# Antibody Fv variants against a DUF357 domain-containing protein

The target is a DUF357 domain-containing protein from Candidatus Bathyarchaeota archaeon.

Target sequence: MGWEDDKMKMESLIEKYVQKTEAVLKKIELAEKPVFDSSKIDEVVNEAKRYLEDAKYYLSKRRLETSLASVAYSEGLLDALRMLDLVKFEW

Starting Fv, numbered sequentially along each chain: VH: EVQLVQSGAEVKKPGESLKISCKGSGYTFTDHEIGWVRQMPGKGLEWMGIIDPDNSLTRYSPSFQGQVTISADKSITTAYLQWSSLKASDTAMYYCARRLHTTALDYWGQGTLVTVSS VL: DIVMTQTPLSSPVTLGQPASISCRSSQSLIHPNGIEALSWLQQRPGQPPRLLIYDASYRASGVPDRFSGSGAGTDFTLKISRVEAEDVGVYYCMQLKQHPFTFGGGTKVEIK

A model of the two together, with the target as the first chain:
């Protein structure tokens, strides 16, 4: 039965994300000169679009862990832009 | 079936302009980015840049920024690679490739050989 | 830029014997969705590149099961369990973690 292997893979993936995020938070610094740049906003929106397409692809392949992570990341990118008032939308 | 069909081989002189094409079929063209790859004679593969044909947002490798123009016309499902003034060092095979998702290029065009010589 | 280092540069192999190709990246290739952003491409003589392996270990559609990919982080391996005549060509690893995307230098597989 592969349930134990799938559960261990999920737990290992979660631990990897937690460790990666902890490392980033230790190093994060505010930009010295934040500049509004609509092309950078477009790039972030486009990145969110690509991860949404990833989520659909991985769902169709039954790679559910990757699919969920992809759509969660996509939503995170968009929500960060919304919280900064760089784009407008409602969930 | 997914296909990327590139325009035919080109023989050019230095200083001439050139626009080569990559036509996608068998899929929704605006759902996938198109990347361009150079292969100089006898050499490996080099990333040139990529375009999202839905909104024409492009990203160039630094080595090619300002050297070429990548564009797309979604109404005819075609991506383009363009030089305003060719150099002999532009002699190479040029491939387009479809981005399946963030981590793969799944379909490749047959290549366009560009020869630039005086 | 992420540097991709392939070894060996040339891999002469007796027909029916295994081949193993190594790819090392200068940075971790783990994408935000948790996958390894490493592809393997095959380029047969006179042909365009062809996707063999994506996400480090997943075979592309139509790729024979004698091809397998493994690895994580910065160390990746492509294996051909039994080399056939049609496997002659140059193999490239490619990272799609961050722009600019970069390729390894290539490994020529040939029958000796």
């Amino acid at each position: 039965m592969g349930w134990e292997d799938d559960k261990m893979k999920m737990e290992s993936l979660i631990e990897k994300y937690v460790q990666k995020t902890e490392a980033v938070l230790k190093k994060i610094e505010l930009a010295e000169k934040p500049v509004f740049d609509s092309s950078k906003i477009d790039e972030v929106v486009n990145e969110a679009k690509r991860y949404l397409e990833d989520a659909k692809y991985y769902l169709s392949k039954r790679r559910l862990e990757t699919s969920l992570a992809s759509v969660a990341y996509s939503e995170g990118l968009l929500d960060a832009l919304r919280m900064l008032d760089l784009v407008k939308f409602e969930w | 079936e997914v296909q990327l069909v590139q325009s035919g081989a080109e023989v050019k002189k230095p200083g001439e302009s050139l626009k080569i094409s990559c036509k996608g079929s068998g899929y929704t063209f605006t759902d996938h980015e198109i990347g361009w790859v150079r292969q100089m004679p006898g050499k490996g593969l080099e990333w040139m840049g990529i375009i999202d044909p839905d909104n024409s947002l492009t990203r160039y490798s630094p080595s090619f920024q300002g050297q070429v123009t990548i564009s797309a016309d979604k109404s005819i499902t075609t991506a383009y690679l363009q030089w305003s003034s060719l150099k002999a060092s532009d002699t190479a095979m040029y491939y387009c490739a479809r981005r399946l998702h963030t981590t793969a290029l799944d379909y490749w065009g047959q290549g366009t050989l560009v020869t630039v010589s005086s | 830029d992420i540097v991709m280092t392939q070894t060996p540069l040339s891999s002469p192999v007796t027909l029916g014997q295994p081949a193993s190709i190594s790819c090392r990246s200068s940075q971790s290739l783990i994408h935000p969705n948790g996958i390894e952003a490493l592809s393997w491409l095959q380029q047969r003589p006179g042909q365009p590149p062809r996707l063999l392996i994506y996400d480090a270990s997943y075979r592309a559609s139509g790729v024979p099961d004698r091809f397998s990919g493994s690895g994580a982080g910065t160390d990746f391996t492509l294996k051909i369990s039994r080399v056939e005549a049609e496997d002659v060509g140059v193999y490239y690893c490619m990272q799609l973690k961050q722009h600019p995307f970069t390729f390894g230098g290539g490994t020529k597989v040939e029958i000796k």

All structures and effects on binding described here are computed, not measured.

## CDR-H3 and the neighbouring loops

Heavy T103F, in CDR-H3, leaves predicted binding about the same. The threonine only grazes target Y58, and the phenylalanine reaches toward target Y51, D54 and Y58 without settling against any of them. The larger ring apparently adds little useful packing, and the starting design remains the current lead.

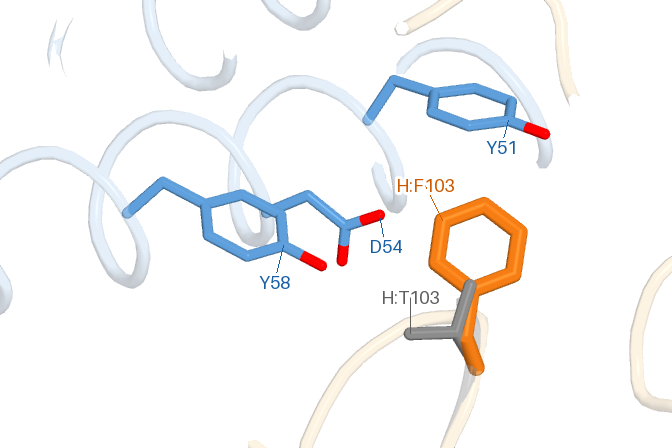
Heavy T103F is shown near target Y51, D54 and Y58, with the old side chain in gray, the new one in orange and target residues in blue. These views use one predicted model apiece and draw its polar contacts as dashes; the text goes by what most predictions agree on, which may be fewer bonds.

Heavy E33F/T102W is predicted to impair binding. In the current lead, heavy E33 of CDR-H1 lies against target R50 and forms a salt bridge with it. Heavy T102 of CDR-H3 fits among target R50, Y51 and D54, making both backbone and side-chain hydrogen bonds to D54. The mutations replace a complementary charge and a small hydroxyl-bearing side chain with bulky rings. The variant cannot be placed reliably on the target, so its contacts are unknown and neither mutation can be singled out.

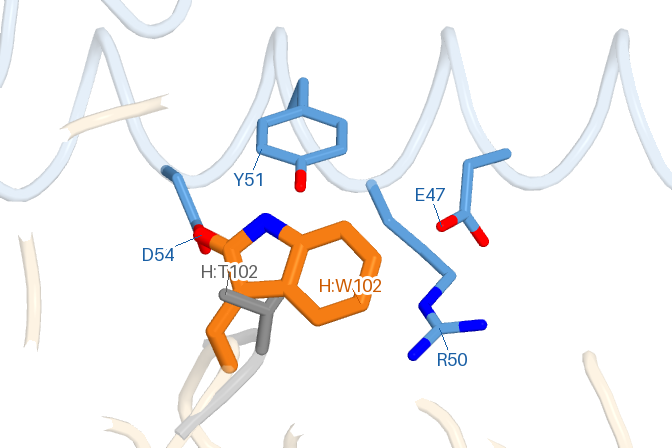
Heavy T102W is shown with target E47, R50, Y51 and D54.

Light H31A/N33P, in CDR-L1, is also expected to hurt. Light H31 rests on target Y51 and hydrogen-bonds to it. Light N33 sits among target Y51, T66, A69 and S70, with a hydrogen bond to S70 and a backbone hydrogen bond to target Y17. Neither new side chain can form hydrogen bonds, and proline constrains the loop. Either change could matter, but this variant too lacks a dependable bound structure to examine.

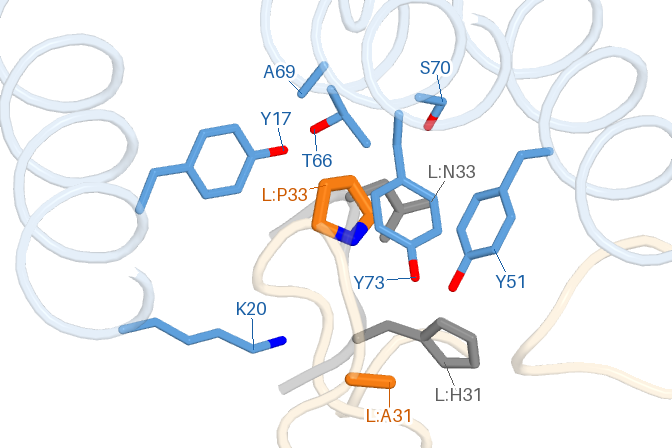
Light H31A/N33P is shown with target Y17, Y51, T66, A69 and S70.

With heavy H101I, computed binding goes up. The CDR-H3 histidine lies against target Y57 and Y58, and isoleucine keeps both contacts while adding packing against target D54. A branched aliphatic side chain seems to fit this stretch of helix better than the flat, polar imidazole, even though light I35 loses its contact with target Y58. The variant becomes the current lead.

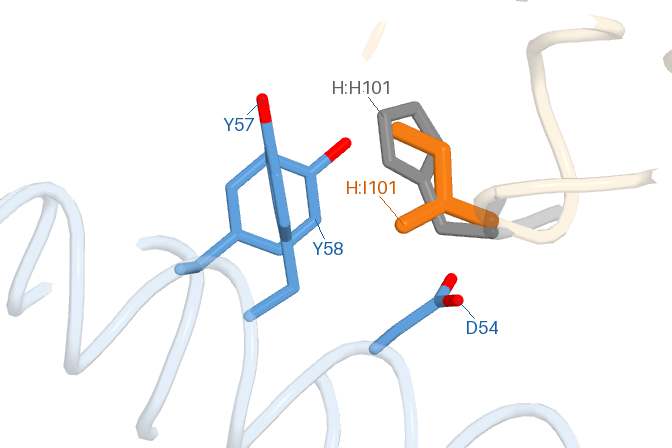
Heavy H101I is shown with target D54, Y57 and Y58.

Light Y54K/Y58D makes little difference to predicted binding. At light framework position 54, lysine reproduces the tyrosine's hydrogen bond and packing with target Y57. In CDR-L2, light D58 forms a salt bridge with target R63 in place of the tyrosine's packing, and elsewhere light I35 regains contact with target Y58. The exchanges appear to be of similar overall value, and the pair is not carried forward.

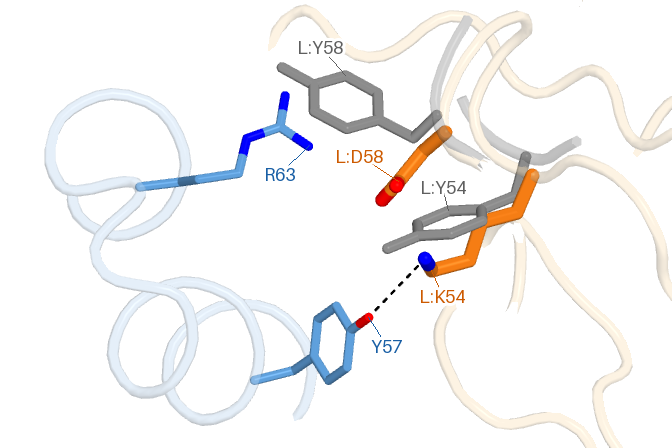
Light Y54K/Y58D is shown with target Y57 and R63.

## CDR-L1 and the charged heavy-chain flank

Light I30L/I35V is predicted to bind more tightly. Light I30 merely brushes target K16 and K20, whereas leucine packs against target L13, K16 and Y17. The smaller light V35 preserves the contact with target T66, while light P32 loses a backbone hydrogen bond to target Y17. Leucine branches farther from the backbone than isoleucine, which may let it reach this largely nonpolar patch, although its contribution is not isolated. Both mutations enter the current lead.

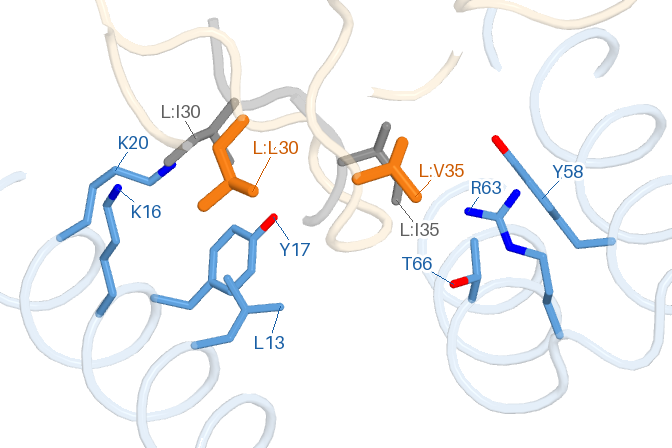
Light I30L/I35V is shown with target L13, K16, Y17, K20 and T66.

Predicted binding is weaker with heavy E33A. In the current lead, the glutamate packs along target R50, though without the salt bridge of the starting design. Alanine scarcely reaches that arginine. Lost packing, perhaps together with less negative charge near target R50, is the likely cause, and the glutamate stays.

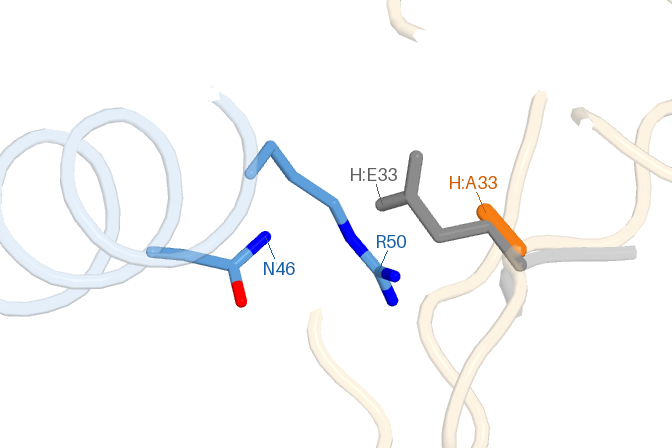
Heavy E33A is shown with target N46 and R50.

Heavy R59K/light H31A is predicted to improve binding. At heavy position 59 in CDR-H2, arginine and lysine each make only marginal contact with target E43. Light A31 keeps the backbone hydrogen bond to target Y17 but gives up the histidine's hydrogen bond and packing with target Y51. Light L30 also loses contact with target K16, and light N33 with target T66. These contacts do not explain the gain. Both mutations are carried forward, with neither credited alone.

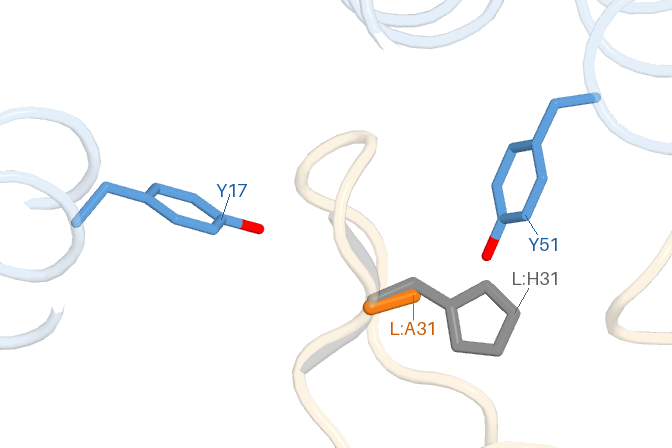
Light H31A is shown with target Y17 and Y51.

Computed binding goes down with light P32M/G34L. Light P32 lies against target Y51 and Y73; methionine retains only the latter contact and adds a backbone hydrogen bond to target Y17. Light L34 keeps the glycine's backbone bond to target Y17 and packs against target L13 and Y17, but light L30 loses those same partners. One leucine thus seems to displace the other, and removing both a proline and a glycine may also disfavor the turn of the loop.

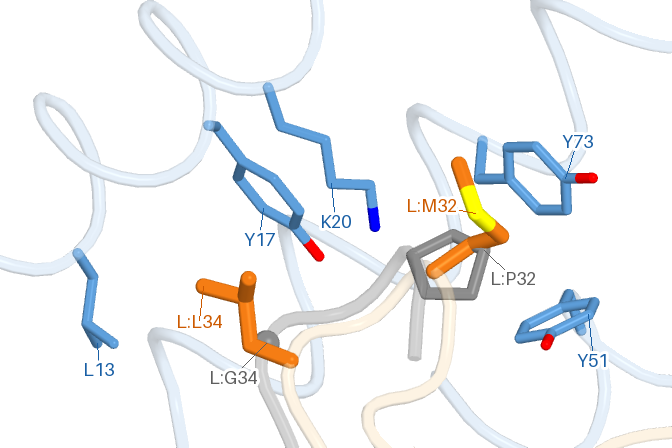
Light P32M/G34L is shown with target L13, Y17, Y51 and Y73.

Light N33I is expected to hurt binding. Isoleucine maintains the asparagine's packing against target Y51, A69 and S70 and extends it to target Y73. However, it cannot hydrogen-bond to target S70, and neighbouring light P32 loses contact with target Y51. Added nonpolar surface apparently does not compensate at a site that offers a serine hydroxyl as a partner.

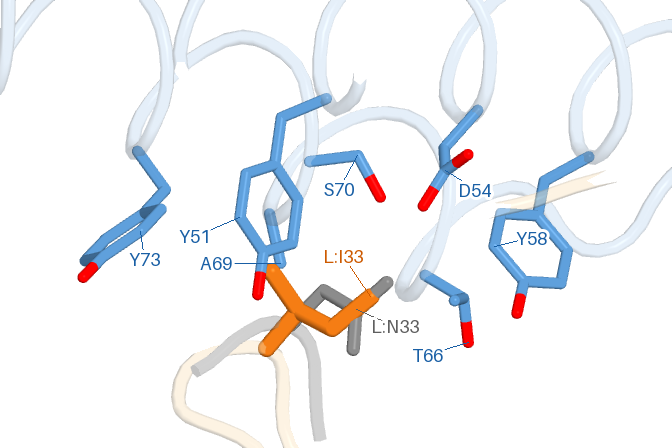
Light N33I is shown with target Y51, A69, S70 and Y73.

Light N33P/Y58E is predicted to bind far more weakly. Proline still touches target A69 and S70 but loses both the hydrogen bond to S70 and the packing against target Y51. Light E58 rests against target R63 much as the tyrosine does, so the contacts point more toward the proline, without isolating it. Elsewhere, light V35 separates from target T66. Target R50 also switches partners, leaving heavy D31 and D52 for a salt bridge with heavy E33, close to the like charge of heavy R99. The current lead is unchanged.

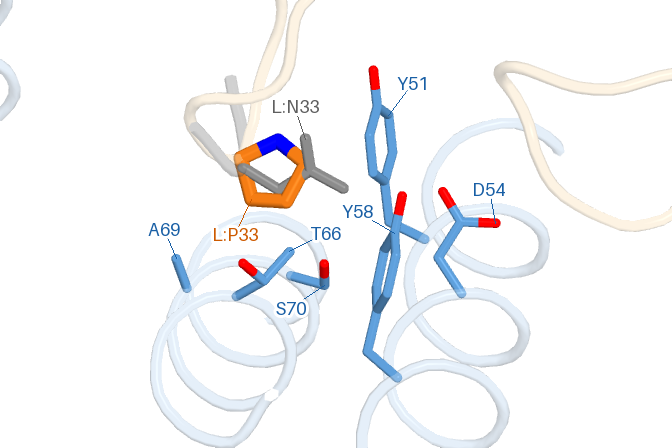
Light N33P is shown with target Y51, T66, A69 and S70.

## The stem of CDR-H3 and the edge of CDR-L1

Heavy L100W is predicted to impair binding. Leucine and tryptophan both lie against target Y57, so the much larger side chain finds no new partner. Target R50 again moves toward heavy E33 and R99, and heavy D52 loses its packing against target N46. The indole may be accommodated at the expense of other heavy-chain contacts, but the local packing offers no clear explanation.

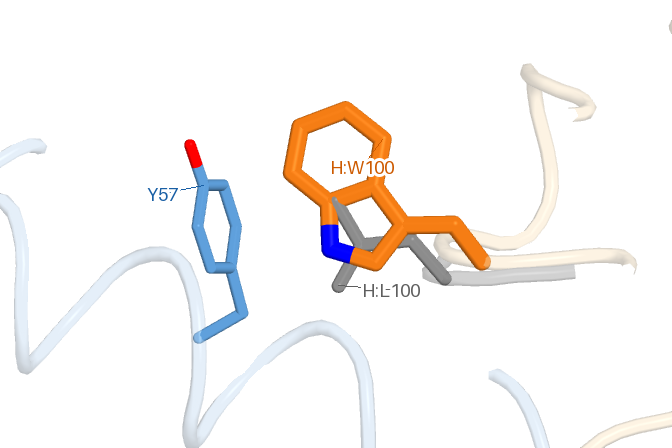
Heavy L100W is shown with target Y57.

Computed binding goes down sharply with heavy I101R. Isoleucine spans target D54, Y57 and Y58, whereas arginine packs only against the aspartate and forms no salt bridge with it. Light V35 loses target T66, and the switch at target R50 recurs. Since histidine and isoleucine both reach the two tyrosines, this position appears to reward compact coverage of their rings more than a charge opposite to that of target D54.

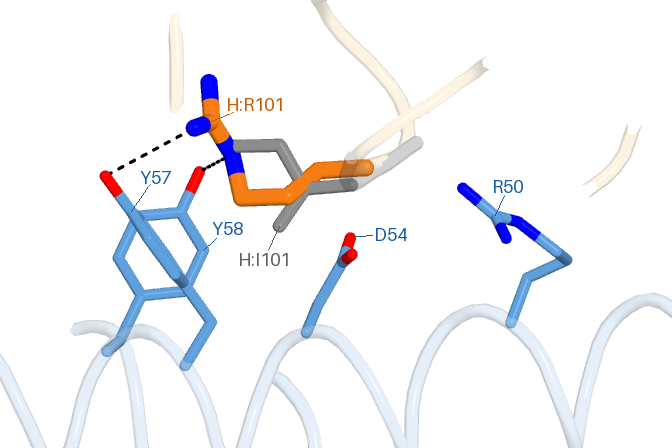
Heavy I101R is shown with target R50, D54, Y57 and Y58.

For heavy R99L/light L30I, predicted binding is weaker. Heavy R99 has only a glancing contact with target R50, and leucine there has no consistent target partner. Returning light position 30 to isoleucine removes the packing against target L13 and Y17, leaving a faint contact with target K20, although light N33 regains target T66. This agrees with a preference for leucine at light position 30, but a role for heavy R99 in supporting its loop cannot be excluded. Neither mutation is kept.

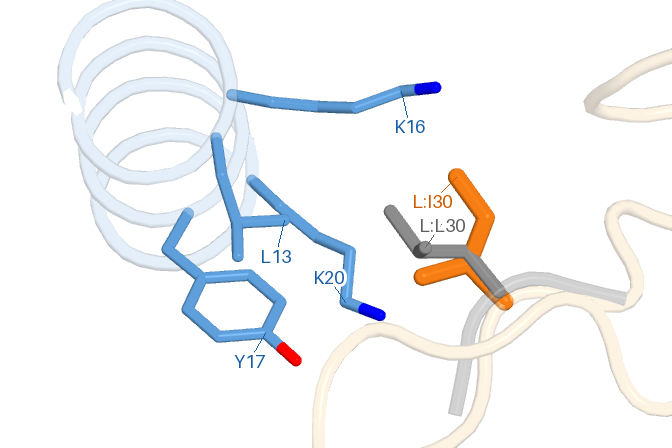
Light L30I is shown with target L13, K16, Y17 and K20.

## CDR-H2 and the surface around target Y51

Heavy L57D leaves computed binding essentially unchanged. The CDR-H2 leucine lies across target D42, E43 and N46, and aspartate trades this packing for a hydrogen bond to N46. Heavy D52 loses its own hydrogen bond to that residue, while target R50 forms a salt bridge with heavy E33 near heavy R99. The position seems tolerant, even of a negative charge near target acids. The result also suggests that movement of target R50 toward heavy R99 need not be costly in itself. The current lead retains leucine.

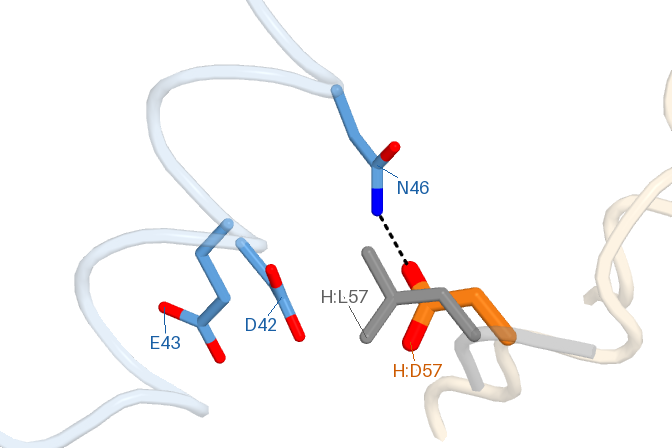
Heavy L57D is shown with target D42, E43 and N46.

With light N33P alone, predicted binding is much weaker. Proline preserves packing against target Y51, A69 and S70 but lacks the hydrogen bond to S70. Farther away, target R50 switches partners, heavy D31 approaches the like-charged target E53, and heavy L57 loses target D42. Isoleucine forfeits the same hydrogen bond at a smaller cost, so proline probably adds a backbone penalty. This mutation could by itself account for the large predicted loss with light N33P/Y58E.

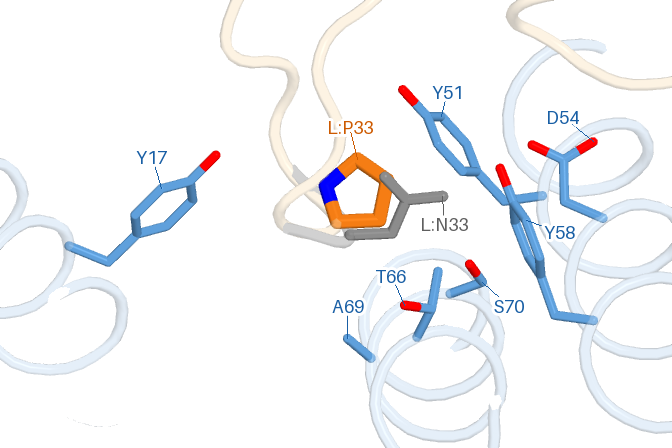
Light N33P is shown with target Y17, Y51, A69 and S70.

Heavy T102W/light P32M is predicted to bind more weakly. Tryptophan keeps the packing against target R50 and Y51 and the backbone bond to target D54, but loses the threonine's side-chain hydrogen bond and packing with that aspartate. Light M32 again contacts target Y73 without reaching target Y51. In addition, heavy D52 parts from target N46 and heavy L57 from target D42. Each mutation removes local contacts, but neither is tested alone, so their shares of the loss remain uncertain.

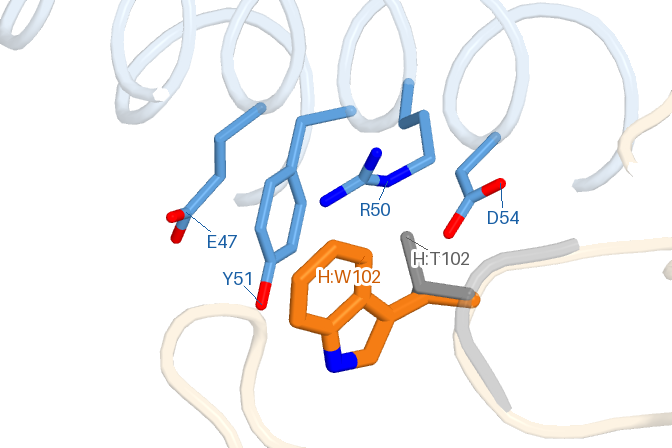
Heavy T102W is shown with target E47, R50, Y51 and D54.

Heavy L57T/K59N is expected neither to help nor to hurt appreciably. Threonine, like aspartate, replaces the leucine's packing against target D42, E43 and N46 with a hydrogen bond to N46, as heavy D52 loses its own. Asparagine gives up the lysine's marginal contact with target E43, and target R50 once more pairs with heavy E33. This edge of CDR-H2 appears to accept several arrangements, and the current lead stands.

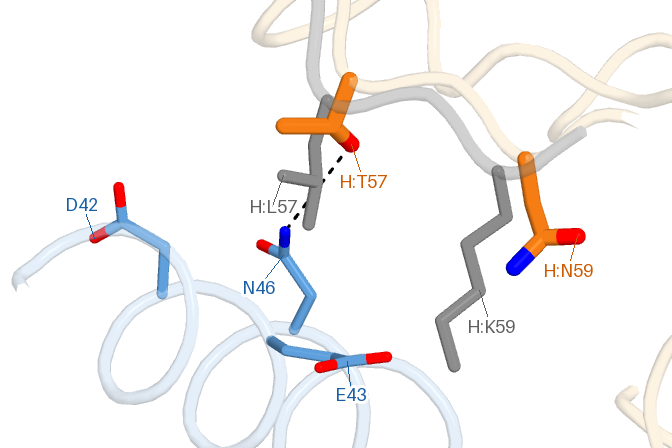
Heavy L57T/K59N is shown with target D42, E43 and N46.

## The interface as a whole

The best design overall carries heavy R59K/H101I and light I30L/H31A/I35V. It is predicted to bind far more tightly than the starting Fv, and its interface is modelled with moderate confidence.

Final Fv: VH: EVQLVQSGAEVKKPGESLKISCKGSGYTFTDHEIGWVRQMPGKGLEWMGIIDPDNSLTKYSPSFQGQVTISADKSITTAYLQWSSLKASDTAMYYCARRLITTALDYWGQGTLVTVSS VL: DIVMTQTPLSSPVTLGQPASISCRSSQSLLAPNGVEALSWLQQRPGQPPRLLIYDASYRASGVPDRFSGSGAGTDFTLKISRVEAEDVGVYYCMQLKQHPFTFGGGTKVEIK

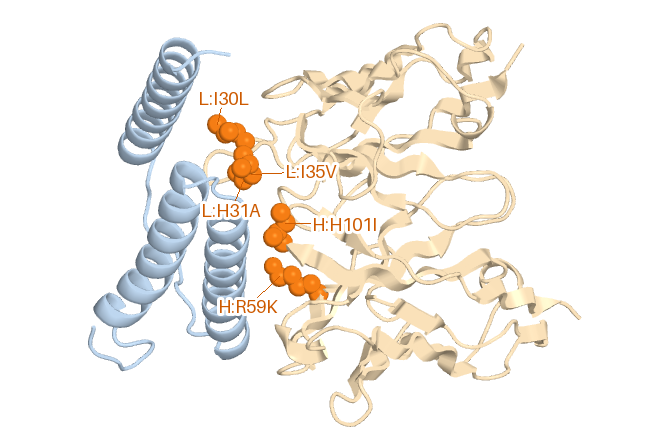
The whole final complex is shown with the target in pale blue, the Fv in pale orange and the side chains that differ from the start as orange spheres.

In the heavy chain, the predictions favor a compact hydrophobic residue at position 101, where isoleucine covers target D54, Y57 and Y58, with leucine beside it at position 100. Heavy T102 supplies a small hydrogen-bonding partner for target D54, although the evidence for it comes only from paired mutations. Acidic heavy residues face target K49 and R50, and among them heavy E33 is preferred to alanine.

In the light chain, the predictions favor a small polar side chain at position 33, where asparagine hydrogen-bonds to target S70. Paired variants also support light L30 against target L13 and Y17, within a loop that retains light P32 and G34. Heavy positions 57, 59 and 103 and light positions 54 and 58 appear more permissive. The changes most clearly disfavored are proline at light position 33 and arginine at heavy position 101, followed by bulkier nonpolar residues that sacrifice a hydrogen bond to target S70 or D54, or merely duplicate packing the Fv already has.